The target is an ArnR1-like winged helix-turn-helix domain-containing protein from Methanosarcinaceae, possibly just one domain of it.

Target sequence: MMEEIDEIDLFLDSQVKTEKELMQEKCEKTYNAASSQTRRNIMRTVCFLGKRKVELLKETGLDEAALKFHTEILISADFLFQDEKGVYRLTELGLKVLPKL

Starting minibinder, 93 residues: GKKRLKKVFDDLVKLTKKNGSKKDVKNMKALKKEVLGMSKKQIGKNHKKIFLKLLDVILSVIKKNGGKAMILRKAFAVLIIDLIIAFADVVNN

Predicted structure:
């Protein structure tokens, strides 16, 4: 009973990330997203008004594969999202970070 | 770069001093000294280890302040973001 309970608790603990691990993953995602001049430029380009994919391609000079790669990193870090019309916009976090770039 | 990094750590020390133990403050000051002594390359190579040390202190402080835990989480979250951006800025310049 106690042995089985301990074993089940250990298994469940191994499936649940600690608060520290979750915070560390967020720190690393944020650091990785913000450490690229390309991604900083994307954020500055999107700015307050948002940008469509075509506009971002033109204004950044990136090809489609590169833009996809970088925007996915920014979305994963919660800096960027696409609205229901497909417009790329900075999140609340992205807007707070923007003047620090 | 380094001025921005120092200011963020000064703010981290202040928040830790206000809400943490003497040991928490000692640990945060030690981390400040360690990081400010690092080169651009060292920061880029060691940022993960630095974040782990930082989070140890922050979680220790939050744990001691159950009634104010949410307020402290938000205050530290702002400073964590500031630190991360300062690190990224140092590495990219």
């Amino acid at each position: 009973m106690m042995e089985e309970i301990d074993e089940i608790d250990l298994f469940l603990d191994s499936q649940v990330k600690t608060e520290k691990e979750l915070m560390q993953e967020k720190c690393e995602k944020t650091y990785n997203a913000a450490s690229s001049q390309t991604r900083r430029n994307i954020m500055r380009t999107v700015c307050f008004l948002g940008k469509r994919k075509v506009e971002l391609l033109k204004e950044t000079g990136l090809d489609e594969a590169a833009l996809k790669f970088h925007t996915e990193i920014l979305i994963s870090a919660d800096f960027l999202f696409q609205d229901e019309k497909g417009v790329y916009r900075l999140t609340e976090l992205g807007l707070k970070v923007l003047p620090k770039l | 770069g380094k001025k921005r990094l120092k200011k963020v750590f000064d703010d981290l020390v202040k928040l830790t001093k206000k809400n943490g133990s003497k040991k928490d403050v000692k640990n945060m000051k030690a981390l400040k000294k360690e990081v400010l002594g690092m080169s651009k390359k060292q920061i880029g190579k060691n940022h993960k280890k630095i974040f782990l040390k930082l989070l140890d202190v922050i979680l220790s402080v939050i744990k001691k302040n159950g009634g104010k835990a949410m307020i402290l989480r938000k205050a530290f979250a702002v400073l964590i973001i500031d630190l991360i951006i300062a690190f990224a800025d140092v590495v990219n310049n």

The site is largely helical. Target M23, C27, Y31, A34, L93 and V97 offer nonpolar surface, bordered by charged E19, K20, E28, R40 and K100. The binder covers it mainly with helices 3 and 4. All structures and effects on binding here are a prediction model's presumably sensible estimates, and none has been measured.

## Variant 1: L55R/N92T

L55R/N92T is predicted to impair binding severely. In the starting binder, L55 on helix 3 rests against target M23 and Q24, while N92 on helix 4 hydrogen-bonds to the backbone of target S35. The variant cannot be placed reliably, so its contacts are unknown. Burying a charge at 55 is a plausible cause.

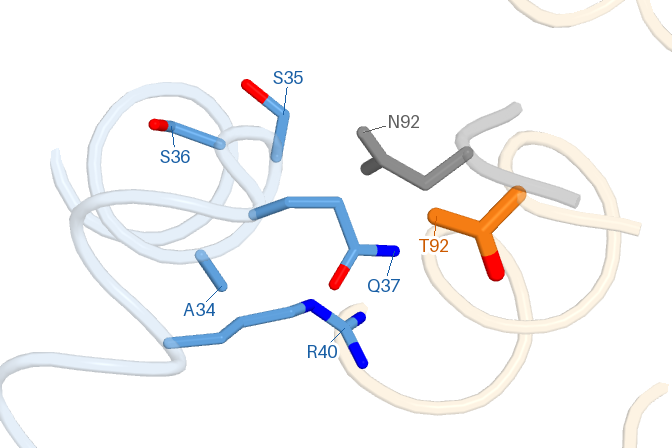
N92T near target S35 and Q37, with the variant laid onto the earlier pose (old side chain gray, new orange, target residues blue). In every panel, a dashed line is a polar contact in that particular model; the description keeps to bonds found in a majority of the models.

## Variant 2: L55V/R73N

With L55V/R73N, computed binding goes down. The shorter valine touches target K20 and M23 but no longer Q24. On helix 4, asparagine only grazes target E19, where arginine makes a salt bridge. Either loss could matter.

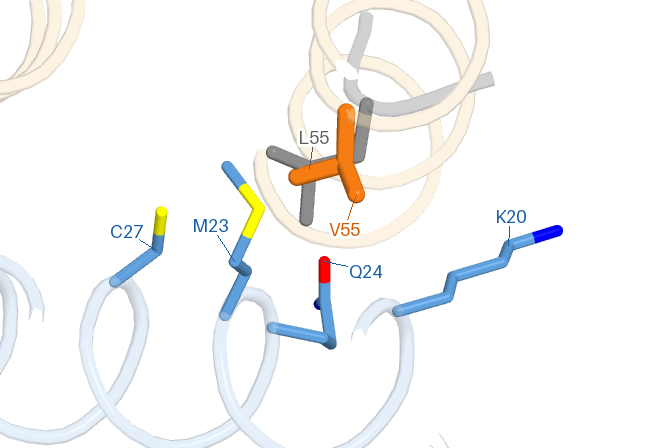
L55V beside target K20, M23, Q24 and C27.

## Variant 3: I81W/A88V

I81W/A88V, both on helix 4, leaves predicted binding about the same. Tryptophan extends beyond target L93 to T30 and F79, and valine adds target Y31 and R40 to alanine's A34 and S35. However, binder D89 loses its salt bridge to target R40, and binder N92 its hydrogen bond, perhaps cancelling the extra packing.

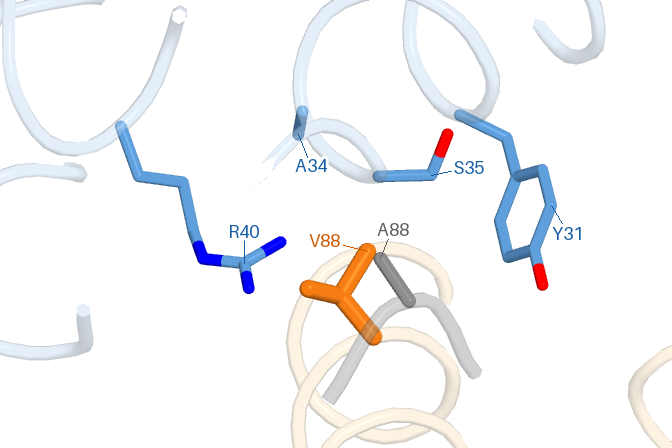
A88V among target Y31, A34, S35 and R40.

## Variant 4: L52S/I85L

L52S/I85L is predicted to improve binding. On helix 3, leucine merely leans on target K20 and Q24, whereas S52 hydrogen-bonds to K20 and, through its backbone, to Q24. A small polar residue seems to suit these polar neighbours. On helix 4, L85 keeps isoleucine's partners, target V97 and K100. Binder L55 also gains target K20, while binder H47 loses its hydrogen bond to target E28. The mutations share the credit, and both enter the working design.

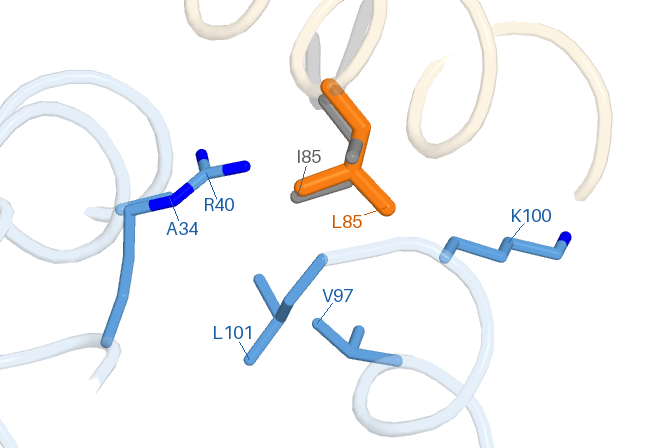
I85L beside target V97, K100 and L101.

## Variant 5: I81L

Computed binding goes up with I81L alone. In the working design, isoleucine only brushes target T30, L93 and V97, while leucine settles against K96 and V97. Moving the branch point away from the backbone probably gives a better fit at the same size. L81 is carried forward.

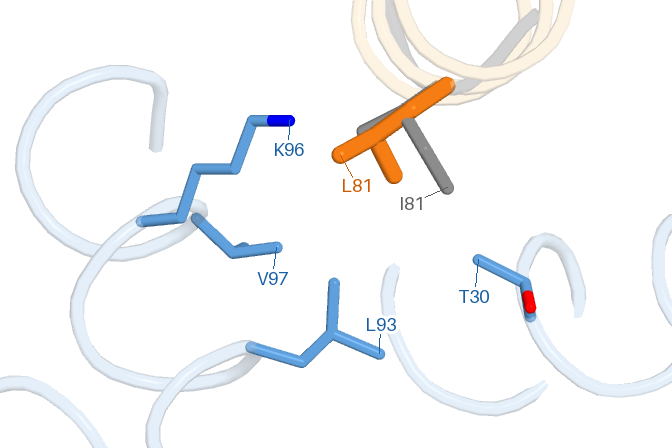
I81L among target T30, L93, K96 and V97.

## Variant 6: I84H

I84H is far inferior by the score. Histidine meets the same target residues from helix 4, C27, T30 and Y31, but binder F51 loses target E28 and Y31, and binder A88 loses target S35. The polar ring presumably fits this largely nonpolar patch badly and disturbs the surrounding packing.

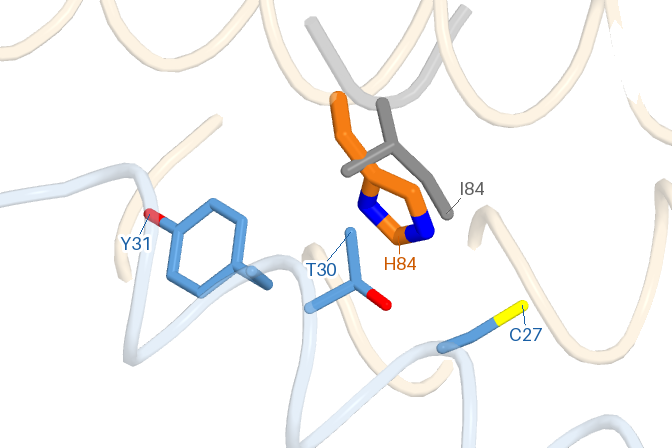
I84H against target C27, T30 and Y31.

## Variant 7: F51L/L55Q

F51L/L55Q sends computed binding sharply down. Phenylalanine on helix 3 spans target C27, E28 and Y31, whereas leucine scarcely reaches C27. Glutamine keeps the partners of L55 but puts an amide beside target M23. Binder K48 and S52 also lose their backbone hydrogen bonds to target Q24, suggesting that the helix sits less snugly.

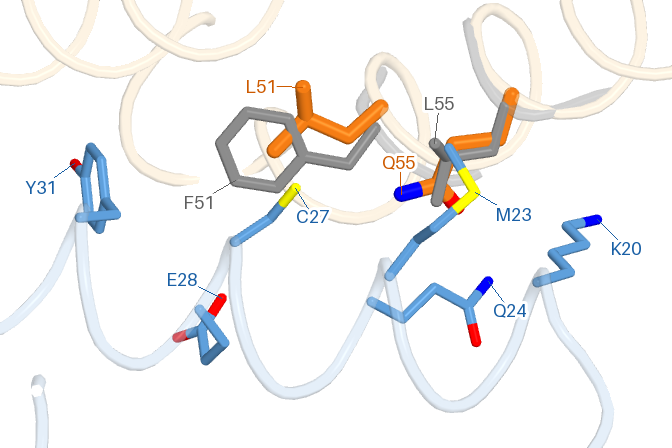
F51L/L55Q facing target M23, Q24, C27 and Y31.

## Variant 8: D56N/R73Y

D56N/R73Y is predicted to impair binding greatly. The salt bridges from binder D56 (helix 3) to target K20 and from binder R73 to target E19 both vanish. Asparagine finds no lasting partner, while tyrosine lies against target M23, K26 and C27 and hydrogen-bonds to T30. These new contacts belong to a different pose, so they are not simple additions to the old interface.

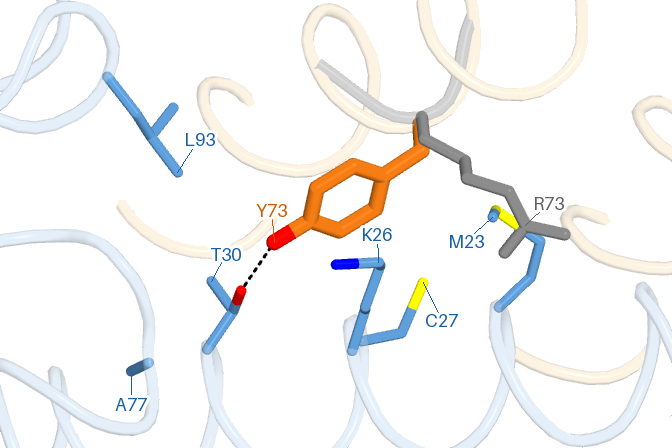
R73Y near target M23, K26, C27 and T30, with the old binder laid onto the new pose.

## Variant 9: D56W/L81Y

By the score, D56W/L81Y is much inferior to the working design. Tryptophan touches target K20 but cannot pair with its charge as aspartate does. Tyrosine trades target K96 and V97 for T30 and L93. A second large drop without D56 suggests that its salt bridge matters, though neither variant isolates it.

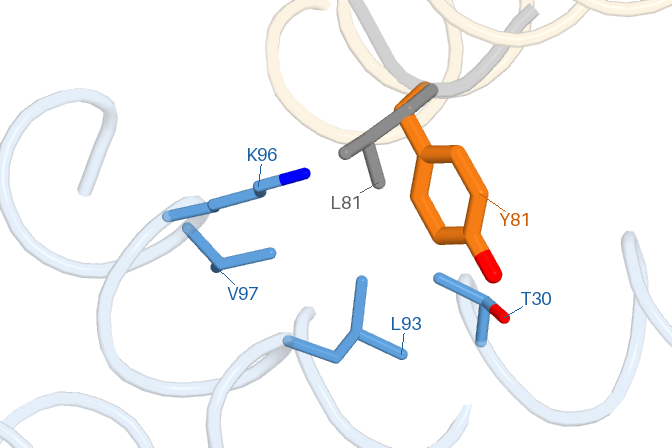
L81Y among target T30, L93, K96 and V97.

## Variant 10: L59V/A88S

Computed binding falls with L59V/A88S. On helix 3, leucine covers target E19, K20 and M23, of which valine retains only K20. Serine makes only glancing contact where alanine sits against target A34 and S35, and binder D89 loses its bridge to target R40. Both positions appear to give up useful nonpolar packing.

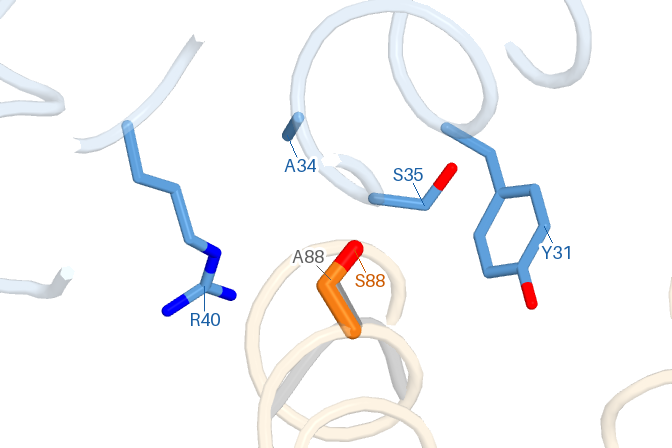
A88S near target Y31, A34, S35 and R40.

## Variant 11: F87M/A88V

F87M/A88V is superior by the score. On helix 4, methionine takes over phenylalanine's contact with target Y31, and valine meets target Y31 and A34 in place of A34 and S35. Binder D89 loses its salt bridge, and binder N92 its contact with target Q37. Flexible methionine may help valine fit against the tyrosine, but A88V brings no net gain alongside I81W and cannot be credited alone. Both mutations join the working design.

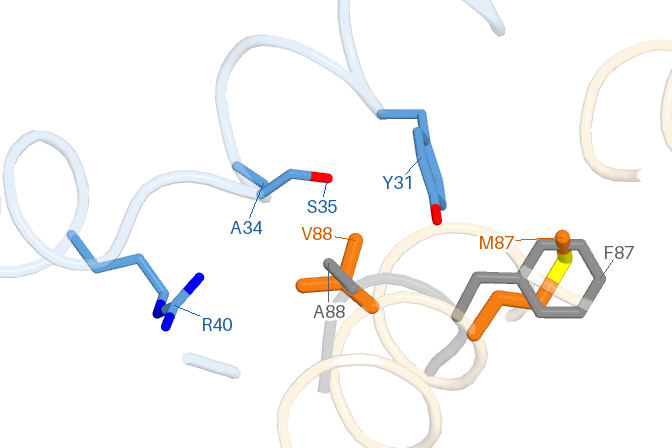
F87M/A88V beside target Y31, A34, S35 and R40.

## Variant 12: R73E/V78M

R73E/V78M makes little difference to computed binding. Glutamate replaces the salt bridge to target E19 with a nearby like charge. Methionine on helix 4 skims target K96 and K100, where valine has no stable contact. Either the bridge is worth little, perhaps because water screens it, or methionine compensates. Neither mutation is kept.

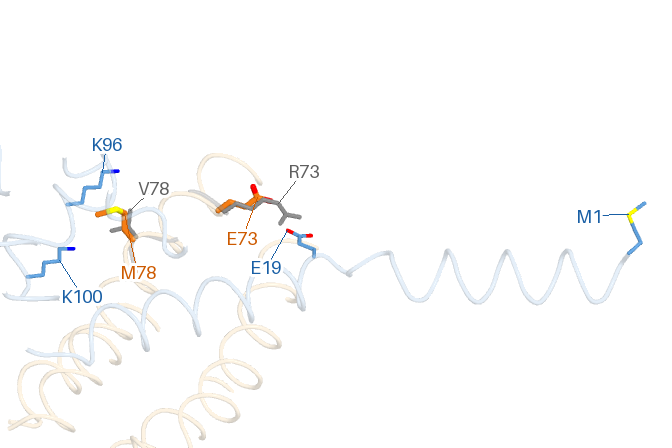
R73E/V78M with target E19, K96 and K100.

## Variant 13: H47M

With H47M, predicted binding is essentially unchanged. Histidine on helix 3 touches target Y31, and methionine touches both Y31 and E28. The added contact apparently counts for little, and the working design retains H47.

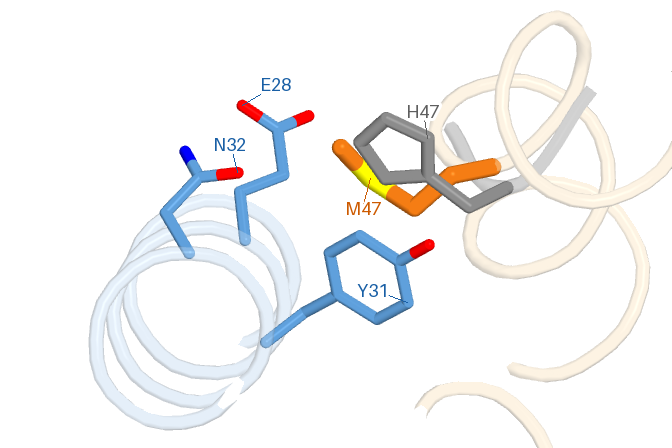
H47M near target E28, Y31 and N32.

## Variant 14: D82Y/V88Y

D82Y/V88Y is predicted to impair binding heavily. On helix 4, Y82 still touches target K100 but forfeits aspartate's salt bridge. Y88 leaves target Y31 and lies along A34, S35 and R40, hydrogen-bonding to R40 and the S35 backbone. The lost charge pair or the bulk at 88 may outweigh those new bonds.

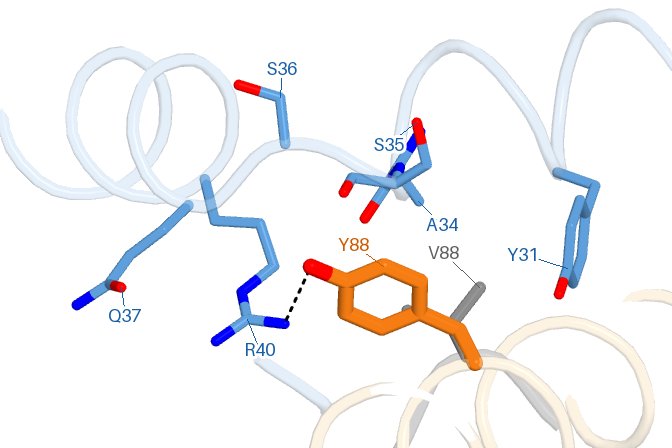
V88Y among target Y31, A34, S35 and R40.

## Variant 15: L55V/L81F

L55V/L81F lowers computed binding. Valine again fails to reach target Q24, and phenylalanine leaves target V97 for K26, T30 and L93. Both variants containing L55V fall behind, which suggests that leucine's reach matters, although the ring at 81 may contribute here.

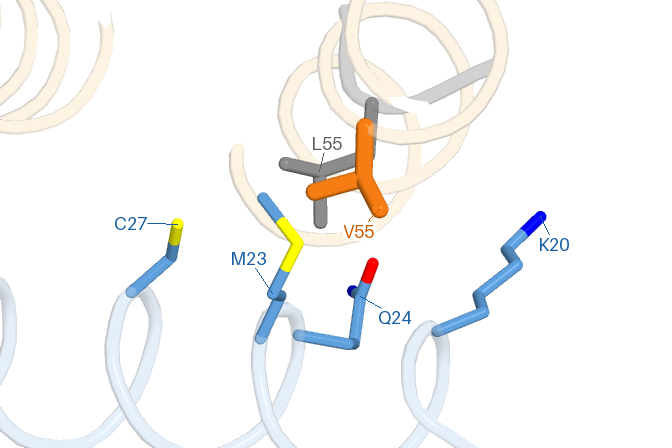
L55V against target K20, M23, Q24 and C27.

## Variant 16: F51W/L81H

F51W/L81H is inferior by the score. Tryptophan keeps target C27 and Y31, adds Q24 and hydrogen-bonds to E28, as binder H47 now does too. Histidine at 81 exchanges target V97 for L93. The contacts do not clearly explain the drop, though losing leucine's fit against V97 is a candidate.

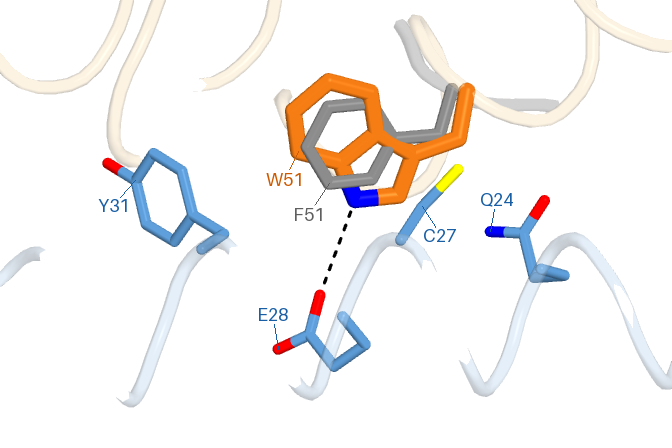
F51W beside target Q24, C27, E28 and Y31.

## What the target wants

The best design is variant 11, which carries L52S/I81L/I85L/F87M/A88V. It is far superior to the start by the score, and its interface is confidently predicted.

Final sequence: GKKRLKKVFDDLVKLTKKNGSKKDVKNMKALKKEVLGMSKKQIGKNHKKIFSKLLDVILSVIKKNGGKAMILRKAFAVLILDLILAMVDVVNN

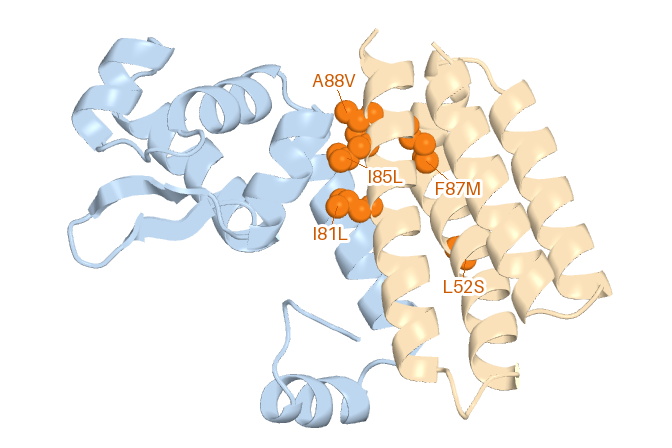
The final complex, target pale blue and binder pale orange, with side chains that differ from the start as orange spheres.

The predictions favor a closely fitted nonpolar face. On binder helix 3, F51, L55 and L59 cover the target helix from E19 to Y31. On helix 4, I84 sits against target C27, T30 and Y31, leucines at 81 and 85 meet target V97, and M87 and V88 adjoin target Y31. Only the preferences at 81 and 84 rest on single mutations, and the others are inferred from pairs.

Around this face, they favor a small polar residue at binder position 52 and aspartates at 56 and 82, opposite target K20 and K100. The salt bridges to target E19 and R40 look more dispensable, and binder position 47 accepts methionine.

They argue against histidine at 84, polar or charged residues at 55, shorter side chains at 51, 55 and 59, and tyrosine at 88. No variant with a ring at 81 improves predicted binding, even when it touches more of the target. Fit appears to matter more than added contacts.